Side-chain substitutions in a minibinder against a bacterial molybdopterin dinucleotide-binding domain-containing protein

The target is a bacterial molybdopterin dinucleotide-binding domain-containing protein.

Target sequence: MTISDLRPGLMVSQYIATRSGDAERGPLIRVHPSEARKRLVEDGELVWVYTPRRHELAVLVVDDSVSPGTVVARDIAGVAPTEIIRVVKHDFDAGRSTKNLG

Starting binder sequence: GVVEVEVEEDAKSIEELYKALFKAYRRFRRRAKGKKNEKIEVKFKLRNRDDPDDDKIIRFKAESLAELVRLFQEIVEENENHDYNLIIRLKAQ

Structure prediction before any mutation:
């Protein structure tokens, strides 16, 4: 169990469904920097997005214009406006900087 | 310049396939930091450890890391077998 599993969800304030020809497509969420920091997620990291019925991968982008407590979501199955979602970091960052025994 | 990352993992479950993606994604993002990567060549190779003649090779081009993630999830959902050696190769110029 990670600490991020215990955090309050984020309310979906906007959902963007892209279409063929759009310049940027694929699963992504935009969150306020404070919400990313609470969850120990850096800008551009890959996260799990949990909805009531399923979980999907998405790229997390930090965006100062998104209100704390909310999320702007793009191209994520099972996500709808006003829905509460949870965002969870997958924990694979730790090993590289600890290869030395010091 | 050219950024290339290869990750090979012994994936025995869907969870381990996702772990391999997280590892490849993180390494690629780190090496490509500060660079524009508009076209990412992606190769997924799923090698059946019990049947060496049952390899699945899937190649595509992704215009963003988010698009790569979407396509990976589709591939995983279409390939429910376990006990694969998963090779993920990401390359951008």
């Amino acid at each position: 169990m990670t600490i991020s599993d215990l955090r309050p969800g984020l309310m979906v304030s906007q959902y963007i469904a892209t279409r063929s020809g759009d310049a940027e497509r694929g699963p992504l969420i935009r969150v306020h920097p404070s919400e990313a920091r609470k969850r120990l997620v850096e800008d551009g990291e890959l996260v799990w997005v949990y909805t009531p019925r399923r979980h999907e991968l998405a790229v997390l982008v930090v965006d100062d214009s998104v209100s704390p407590g909310t999320v702007v979501a793009r191209d994520i199955a099972g996500v709808a406006p006003t829905e509460i979602i949870r965002v969870v970091k997958h924990d694979f960052d730790a090993g590289r900087s600890t290869k030395n025994l010091g | 310049g050219v950024v290339e990352v290869e990750v090979e993992e012994d994936a025995k479950s869907i969870e381990e396939l996702y772990k391999a993606l997280f590892k490849a994604y993180r390494r690629f993002r780190r090496r490509a930091k500060g660079k524009k990567n508009e076209k990412i060549e992606v190769k997924f190779k799923l090698r059946n450890r019990d049947d060496p003649d049952d390899d699945k090779i899937i190649r595509f081009k992704a215009e963003s890391l988010a698009e790569l993630v979407r396509l990976f999830q589709e591939i995983v959902e279409e390939n429910e077998n376990h006990d694969y050696n998963l090779i993920i190769r990401l390359k951008a110029q």

All structures and binding outcomes here are computed predictions, and none has been measured.

The first candidate carries Arg30→Met + Val69→Phe. Binder Arg30 has no stable target contact, while Val69 rests against target Pro27, Leu46 and Leu57. In the prediction, the pair appears to compromise binding severely relative to the starting design. No reliable bound arrangement emerges, possibly because a phenyl ring crowds the space that valine fills.

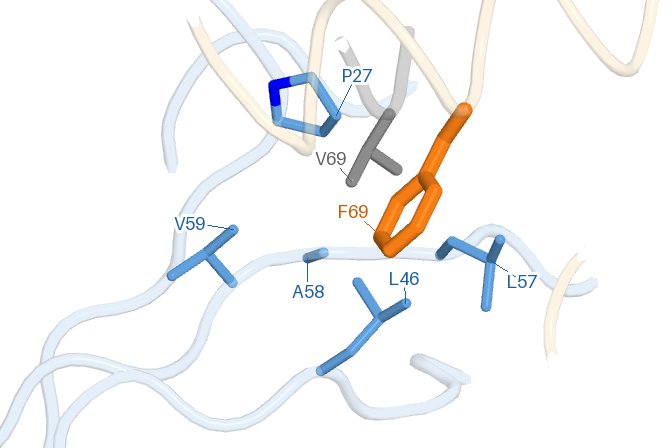
Val69→Phe laid onto the earlier pose near target Pro27, Leu46 and Leu57, with the old side chain gray, the new one orange and target residues blue. Dashes in these pictures mark polar contacts in a single prediction; some don't hold up in repeat predictions, and the text doesn't count them.

Tyr18→Arg + Lys19→Arg alters the binder's first helix, where Tyr18 lies against target Trp48 and Leu57, and Lys19 against target Phe92. Predicted affinity improves, and this candidate becomes the best design so far. Arg18 keeps the packing and adds a salt bridge to target Glu56, while Arg19 only grazes target His90. Binder Leu65 gains contact with target Leu46 and Val59, although Phe22 and Tyr25 lose some contacts. Arginine plausibly suits position 18 by combining a long packing surface with a charged tip, but the two substitutions are not separated.

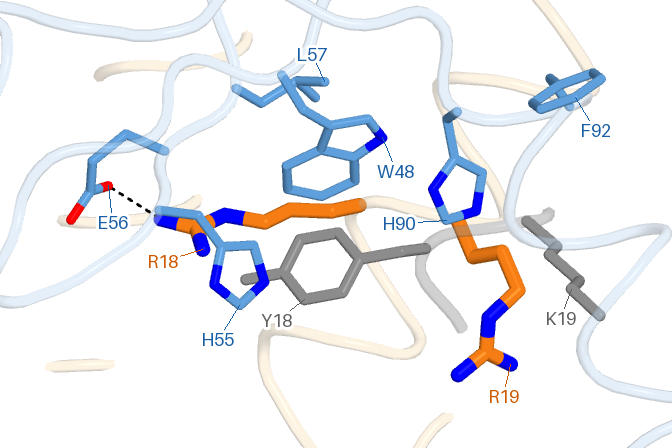
Tyr18→Arg + Lys19→Arg with target Trp48, Glu56, Leu57, His90 and Phe92.

Glu9→Asp + Glu67→Asp shortens two acidic side chains. Glu9, in the binder's first strand, makes no steady target contact; Glu67, in its second helix, forms a main-chain hydrogen bond with target Arg25. This binder is predicted to underperform the best design so far. The pose shifts, Asp67 scarcely reaches Arg25, and binder Arg29 loses its salt bridge to target Glu42. These losses may outweigh a new hydrogen bond from binder Gln73 to target Glu56.

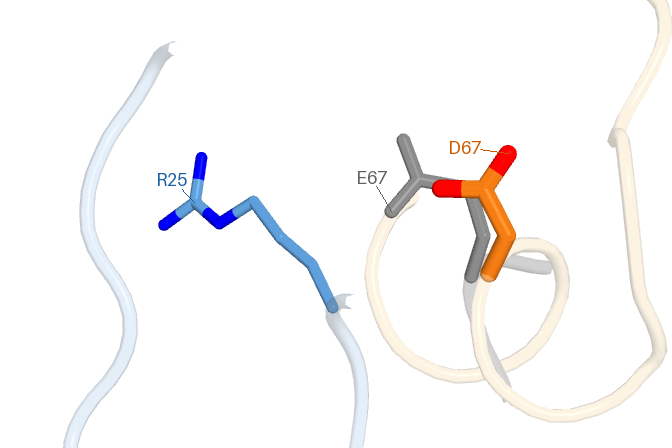
Glu67→Asp beside target Arg25.

In Glu15→Asp + Lys23→Arg, the original Glu15 brushes target His55 and Lys23 has no regular partner. Modelled binding is worse than that of the best design so far. Asp15 and binder Arg18 both gain hydrogen bonds to His55, so the contacts do not explain the decline.

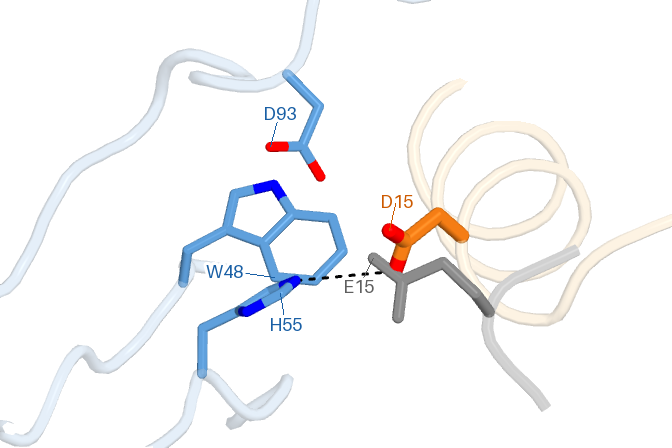
Glu15→Asp near target Trp48, His55 and Asp93.

Glu9→Asp + Lys45→Arg changes two strand residues, neither in steady contact with the target. The computed result is a setback. Neither replacement gains a contact. Binder Arg19 and Phe22 add packing, but Arg18 approaches target Arg54, and repulsion there may contribute.

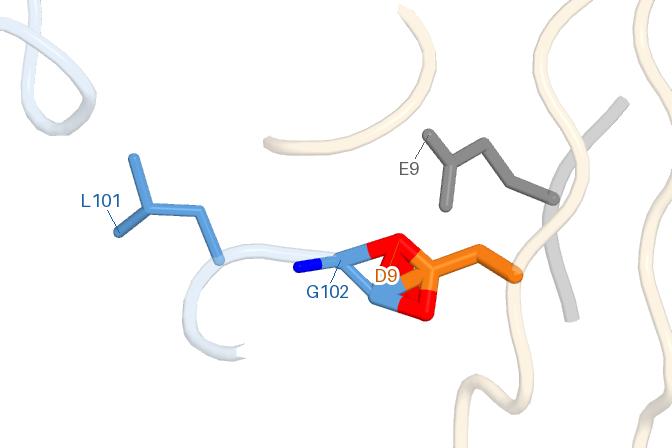
Glu9→Asp with target Leu101 and Gly102, the old binder laid onto the new pose.

Arg18→Phe + Ala66→Met replaces the binder residue that bridges to target Glu56 and an alanine that sits against target Gly26 and Val59. The pair appears to compromise predicted binding heavily, and the complex cannot be modelled with confidence. Phenylalanine cannot form the salt bridge, and methionine may be too bulky so near the target backbone; either could be responsible.

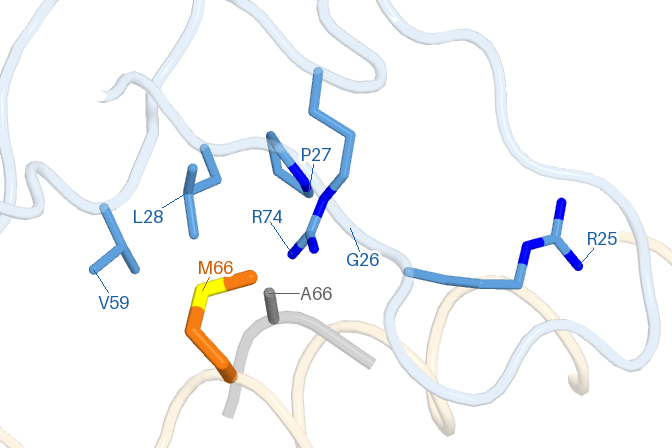
Ala66→Met near target Gly26, Pro27 and Val59.

Glu15→Met + Arg19→Lys exchanges residues that lightly touch target His55 and His90, respectively. Expected affinity is sharply reduced. Met15 packs against His55, but Lys19 lies near target Arg96, binder Arg18 nears target Arg54, and the bridge from binder Arg29 to target Glu42 disappears. Poorer charge pairing is a likely cause.

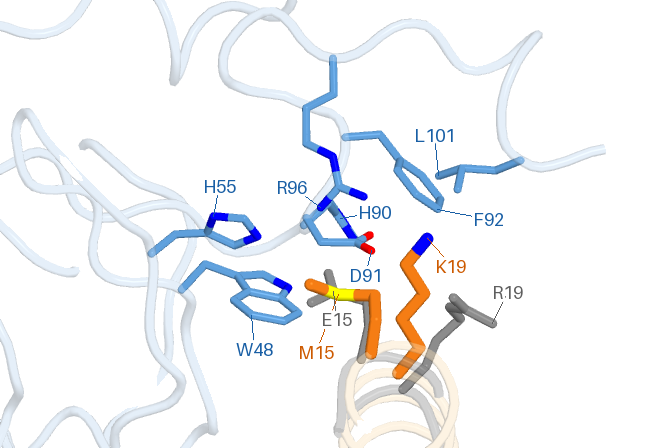
Glu15→Met + Arg19→Lys with target His55, His90 and Arg96.

Leu65→Arg + Arg70→Asp falls in the binder's second helix. Leu65 contacts target Leu46 and Val59, and Arg70 lies along target Arg25 and Gly26 despite the neighboring positive charge. This binder is predicted to fall far short of the best design so far, and its placement is uncertain. Putting a charge against the nonpolar Leu46 and Val59 could cancel any benefit of an acid near Arg25.

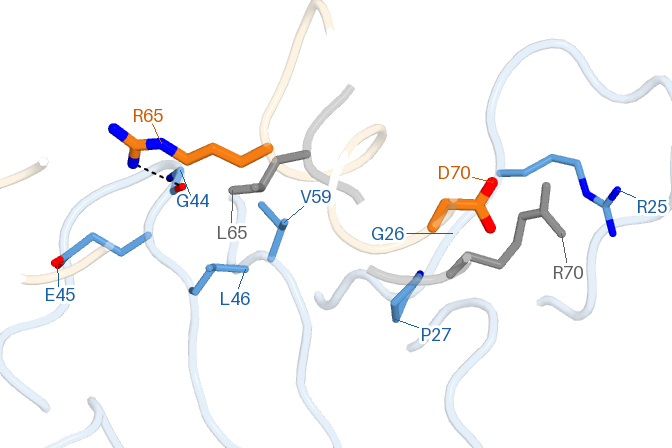
Leu65→Arg + Arg70→Asp with target Arg25, Gly26, Leu46 and Val59.

Phe22→Val + Lys23→Arg replaces a ring that touches target Leu46, His90 and Asp91, along with a lysine that has no steady contact. Computed binding is better than that of the best design so far, and both substitutions are carried forward. Val22 packs against target Leu46 and Leu57, while Arg23 stays unengaged. Binder Arg26 now hydrogen-bonds to the backbone of target Leu46 and Lys89. The smaller valine may give Arg26 room to reach them, though it is not tested alone.

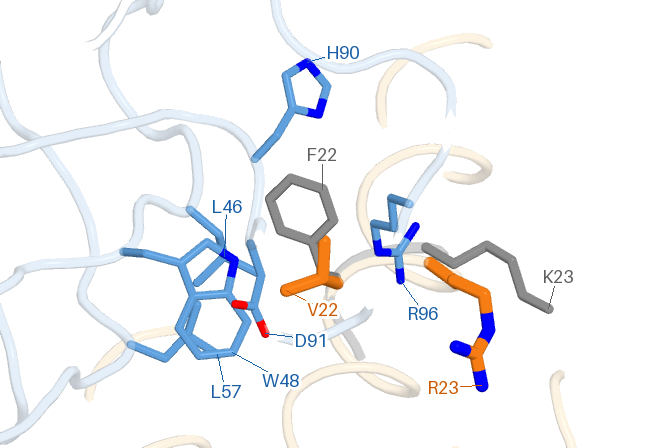
Phe22→Val + Lys23→Arg with target Leu46, Leu57, His90 and Asp91.

Glu9→Asp + Glu77→His involves two residues without stable target contacts in the current design. The predicted outcome is a step backward. Neither replacement engages the target, and the interface offers no explanation.

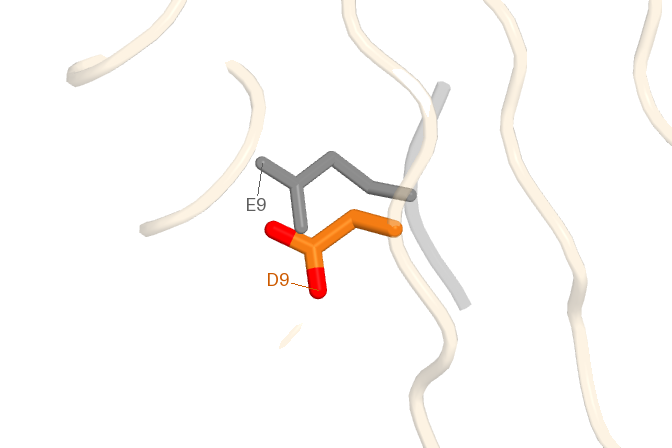
Glu9→Asp, with no target residue close enough to draw.

Glu9→Asp + Ile58→Val trims two strand residues that also lack steady contacts. In the model, this appears to weaken binding. The contacts again give no reason, but aspartate generally favors strands less than glutamate does, so an effect on the binder's fold is possible.

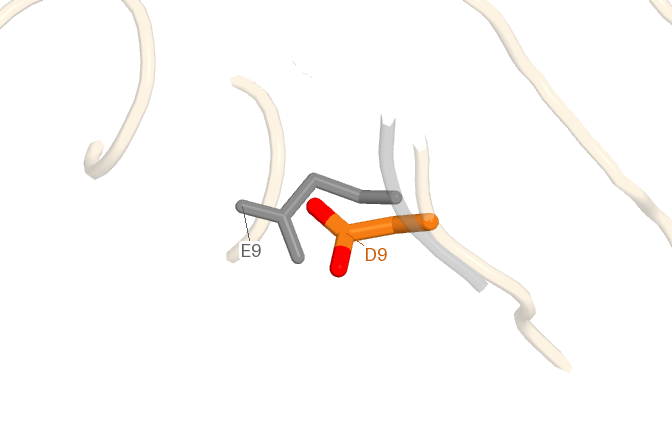
The binder's Glu9→Asp site, with no target residue in view.

Lys45→Arg + Glu67→Asp combines an unengaged lysine with the glutamate whose backbone bonds to target Arg25. Predicted affinity is essentially unchanged, and the pair is not adopted. Asp67 keeps that bond, which needs no particular side chain. Both substitutions fared worse alongside Glu9→Asp, which casts suspicion on Asp9, although the parent design differed.

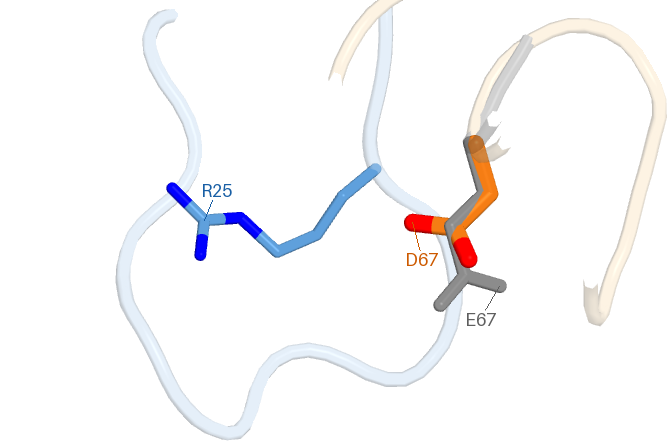
Glu67→Asp next to target Arg25.

In Glu15→Asp + Val69→Ala, Glu15 by now has no steady partner, while Val69 contacts target Pro27 and Leu57. The resulting binder is expected to underperform the best design so far by a wide margin, with no dependable docking. Alanine may leave a gap where phenylalanine was too large, though Asp15 could share the blame.

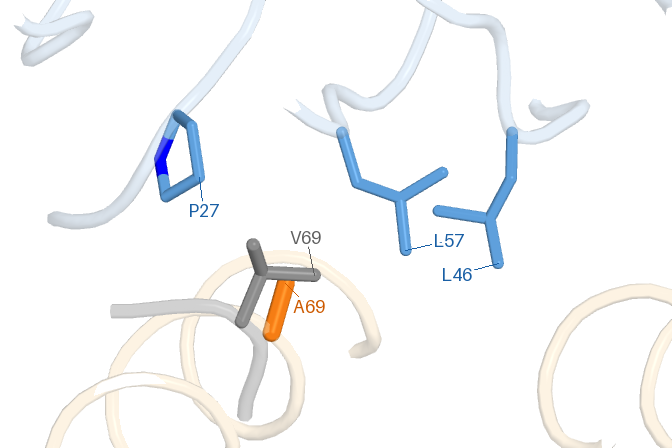
Val69→Ala with target Pro27, Leu46 and Leu57.

Glu16→Asp + Leu65→Met alters a noncontacting glutamate and the leucine on target Leu46 and Val59. Modelled binding is weaker than that of the best design so far. Met65 keeps both contacts and binder Tyr25 gains a hydrogen bond to target Gly44, but binder Val22 and Arg26 lose their hold on Leu46. The longer side chain may unsettle the packing there.

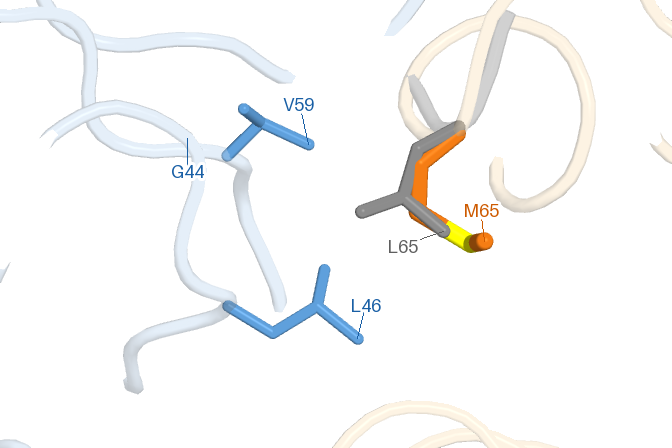
Leu65→Met with target Gly44, Leu46 and Val59.

Arg23→Asp + Tyr25→Ile changes an unengaged arginine and a tyrosine resting on target Leu46. The prediction is a large setback. Ile25 still touches Leu46, yet binder Arg18 and Arg29 lose their salt bridges and Arg26 its bond to the Leu46 backbone. Losses this widespread suggest that the first helix seats differently.

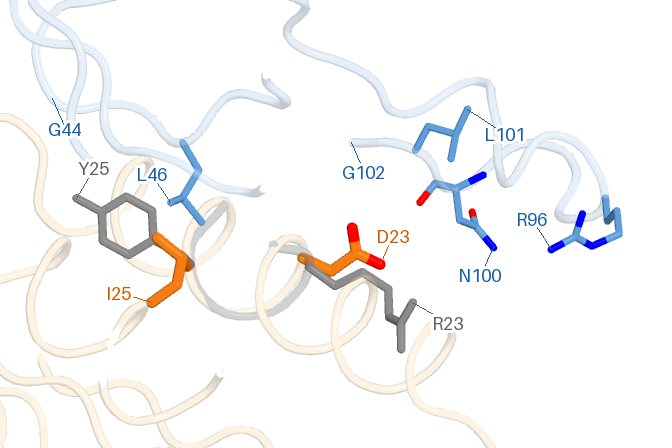
Arg23→Asp + Tyr25→Ile with target Gly44, Leu46 and Arg96.

Glu9→Asp + Arg18→Gln pairs the noncontacting strand position with the arginine that meets target Trp48, Leu57 and Glu56. Computationally, it appears to impair binding. Gln18 preserves the packing but not the salt bridge, and binder Arg26 loses contacts too. This fits a role for positive charge at position 18, although Asp9 clouds the comparison.

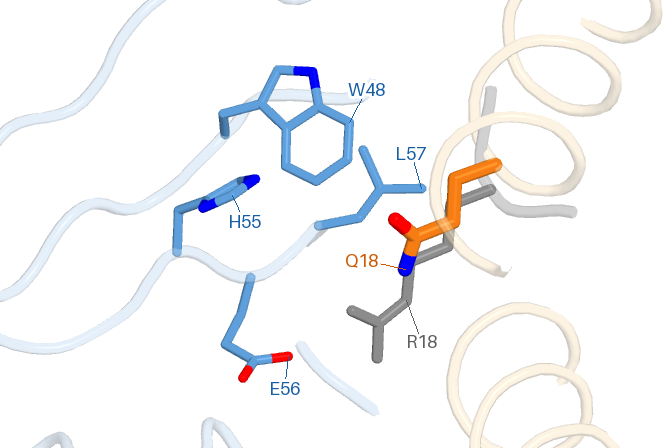
Arg18→Gln with target Trp48, Glu56 and Leu57.

Leu65→Met + Leu90→Met replaces the binder leucine on target Leu46 and Val59 and a strand leucine with no steady target contact. Predicted affinity is reduced. Met65 retains its partners, and binder Tyr25 again bonds to target Gly44. No lost contact explains the result, but both Met65 candidates decline, hinting that leucine fits better.

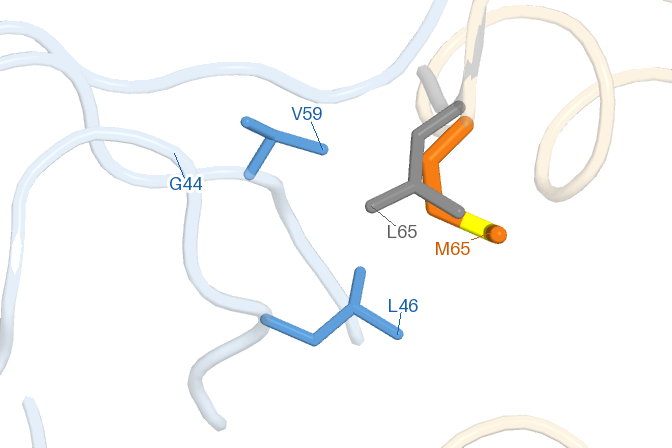
Leu65→Met beside target Leu46 and Val59.

Arg26→Asp + Arg29→Lys replaces two binder arginines. Arg26 bonds to the backbone of target Leu46 and Lys89; Arg29 bridges to target Glu42, bonds to the Asp43 backbone and lies against Glu45. This binder is predicted to trail the best design so far by a long way. Asp26 forms a salt bridge with Lys89, but the backbone bonds vanish and Lys29 only skims Asp43. One new ion pair probably cannot replace arginine's several hydrogen bonds.

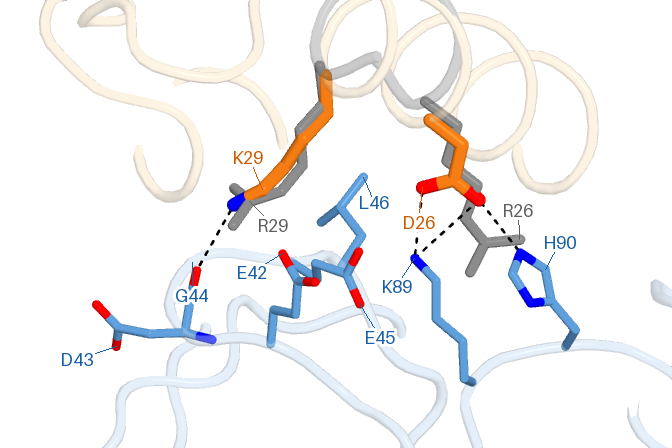
Arg26→Asp + Arg29→Lys with target Glu42, Asp43, Leu46 and Lys89.

The best design overall carries Tyr18→Arg + Lys19→Arg + Phe22→Val + Lys23→Arg. It is predicted to bind far better than the starting design, with a confidently modelled interface.

Final binder sequence: GVVEVEVEEDAKSIEELRRALVRAYRRFRRRAKGKKNEKIEVKFKLRNRDDPDDDKIIRFKAESLAELVRLFQEIVEENENHDYNLIIRLKAQ

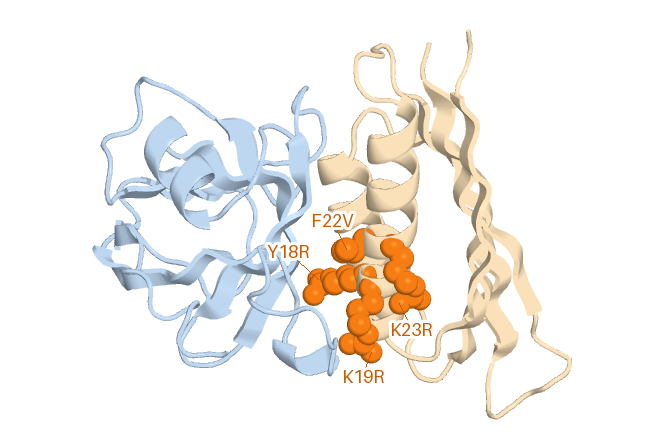
The final complex, with the target pale blue, the binder pale orange and side chains that differ from the start as orange spheres.

The predictions favor a closely fitted nonpolar center bordered by arginines. Binder Val22, Tyr25, Leu65, Ala66 and Val69 together cover target Gly26, Pro27, Leu46, Leu57 and Val59, with medium aliphatic side chains preferred at 22, 65 and 69, an aromatic one at 25 and a small one at 66. Around them, binder Arg18, Arg19 and Arg29 pair with target Glu56, Asp91 and Glu42, respectively. Binder Arg26 bonds to the target backbone, and Glu67 and Arg70 meet target Arg25.

The predictions disfavor resizing binder positions 66 and 69, putting charge or methionine at 65, and replacing the interface arginines. Every candidate with Asp9 or a substitution at Glu15 also fares worse. Because all substitutions came in pairs, these preferences for individual positions remain inferences.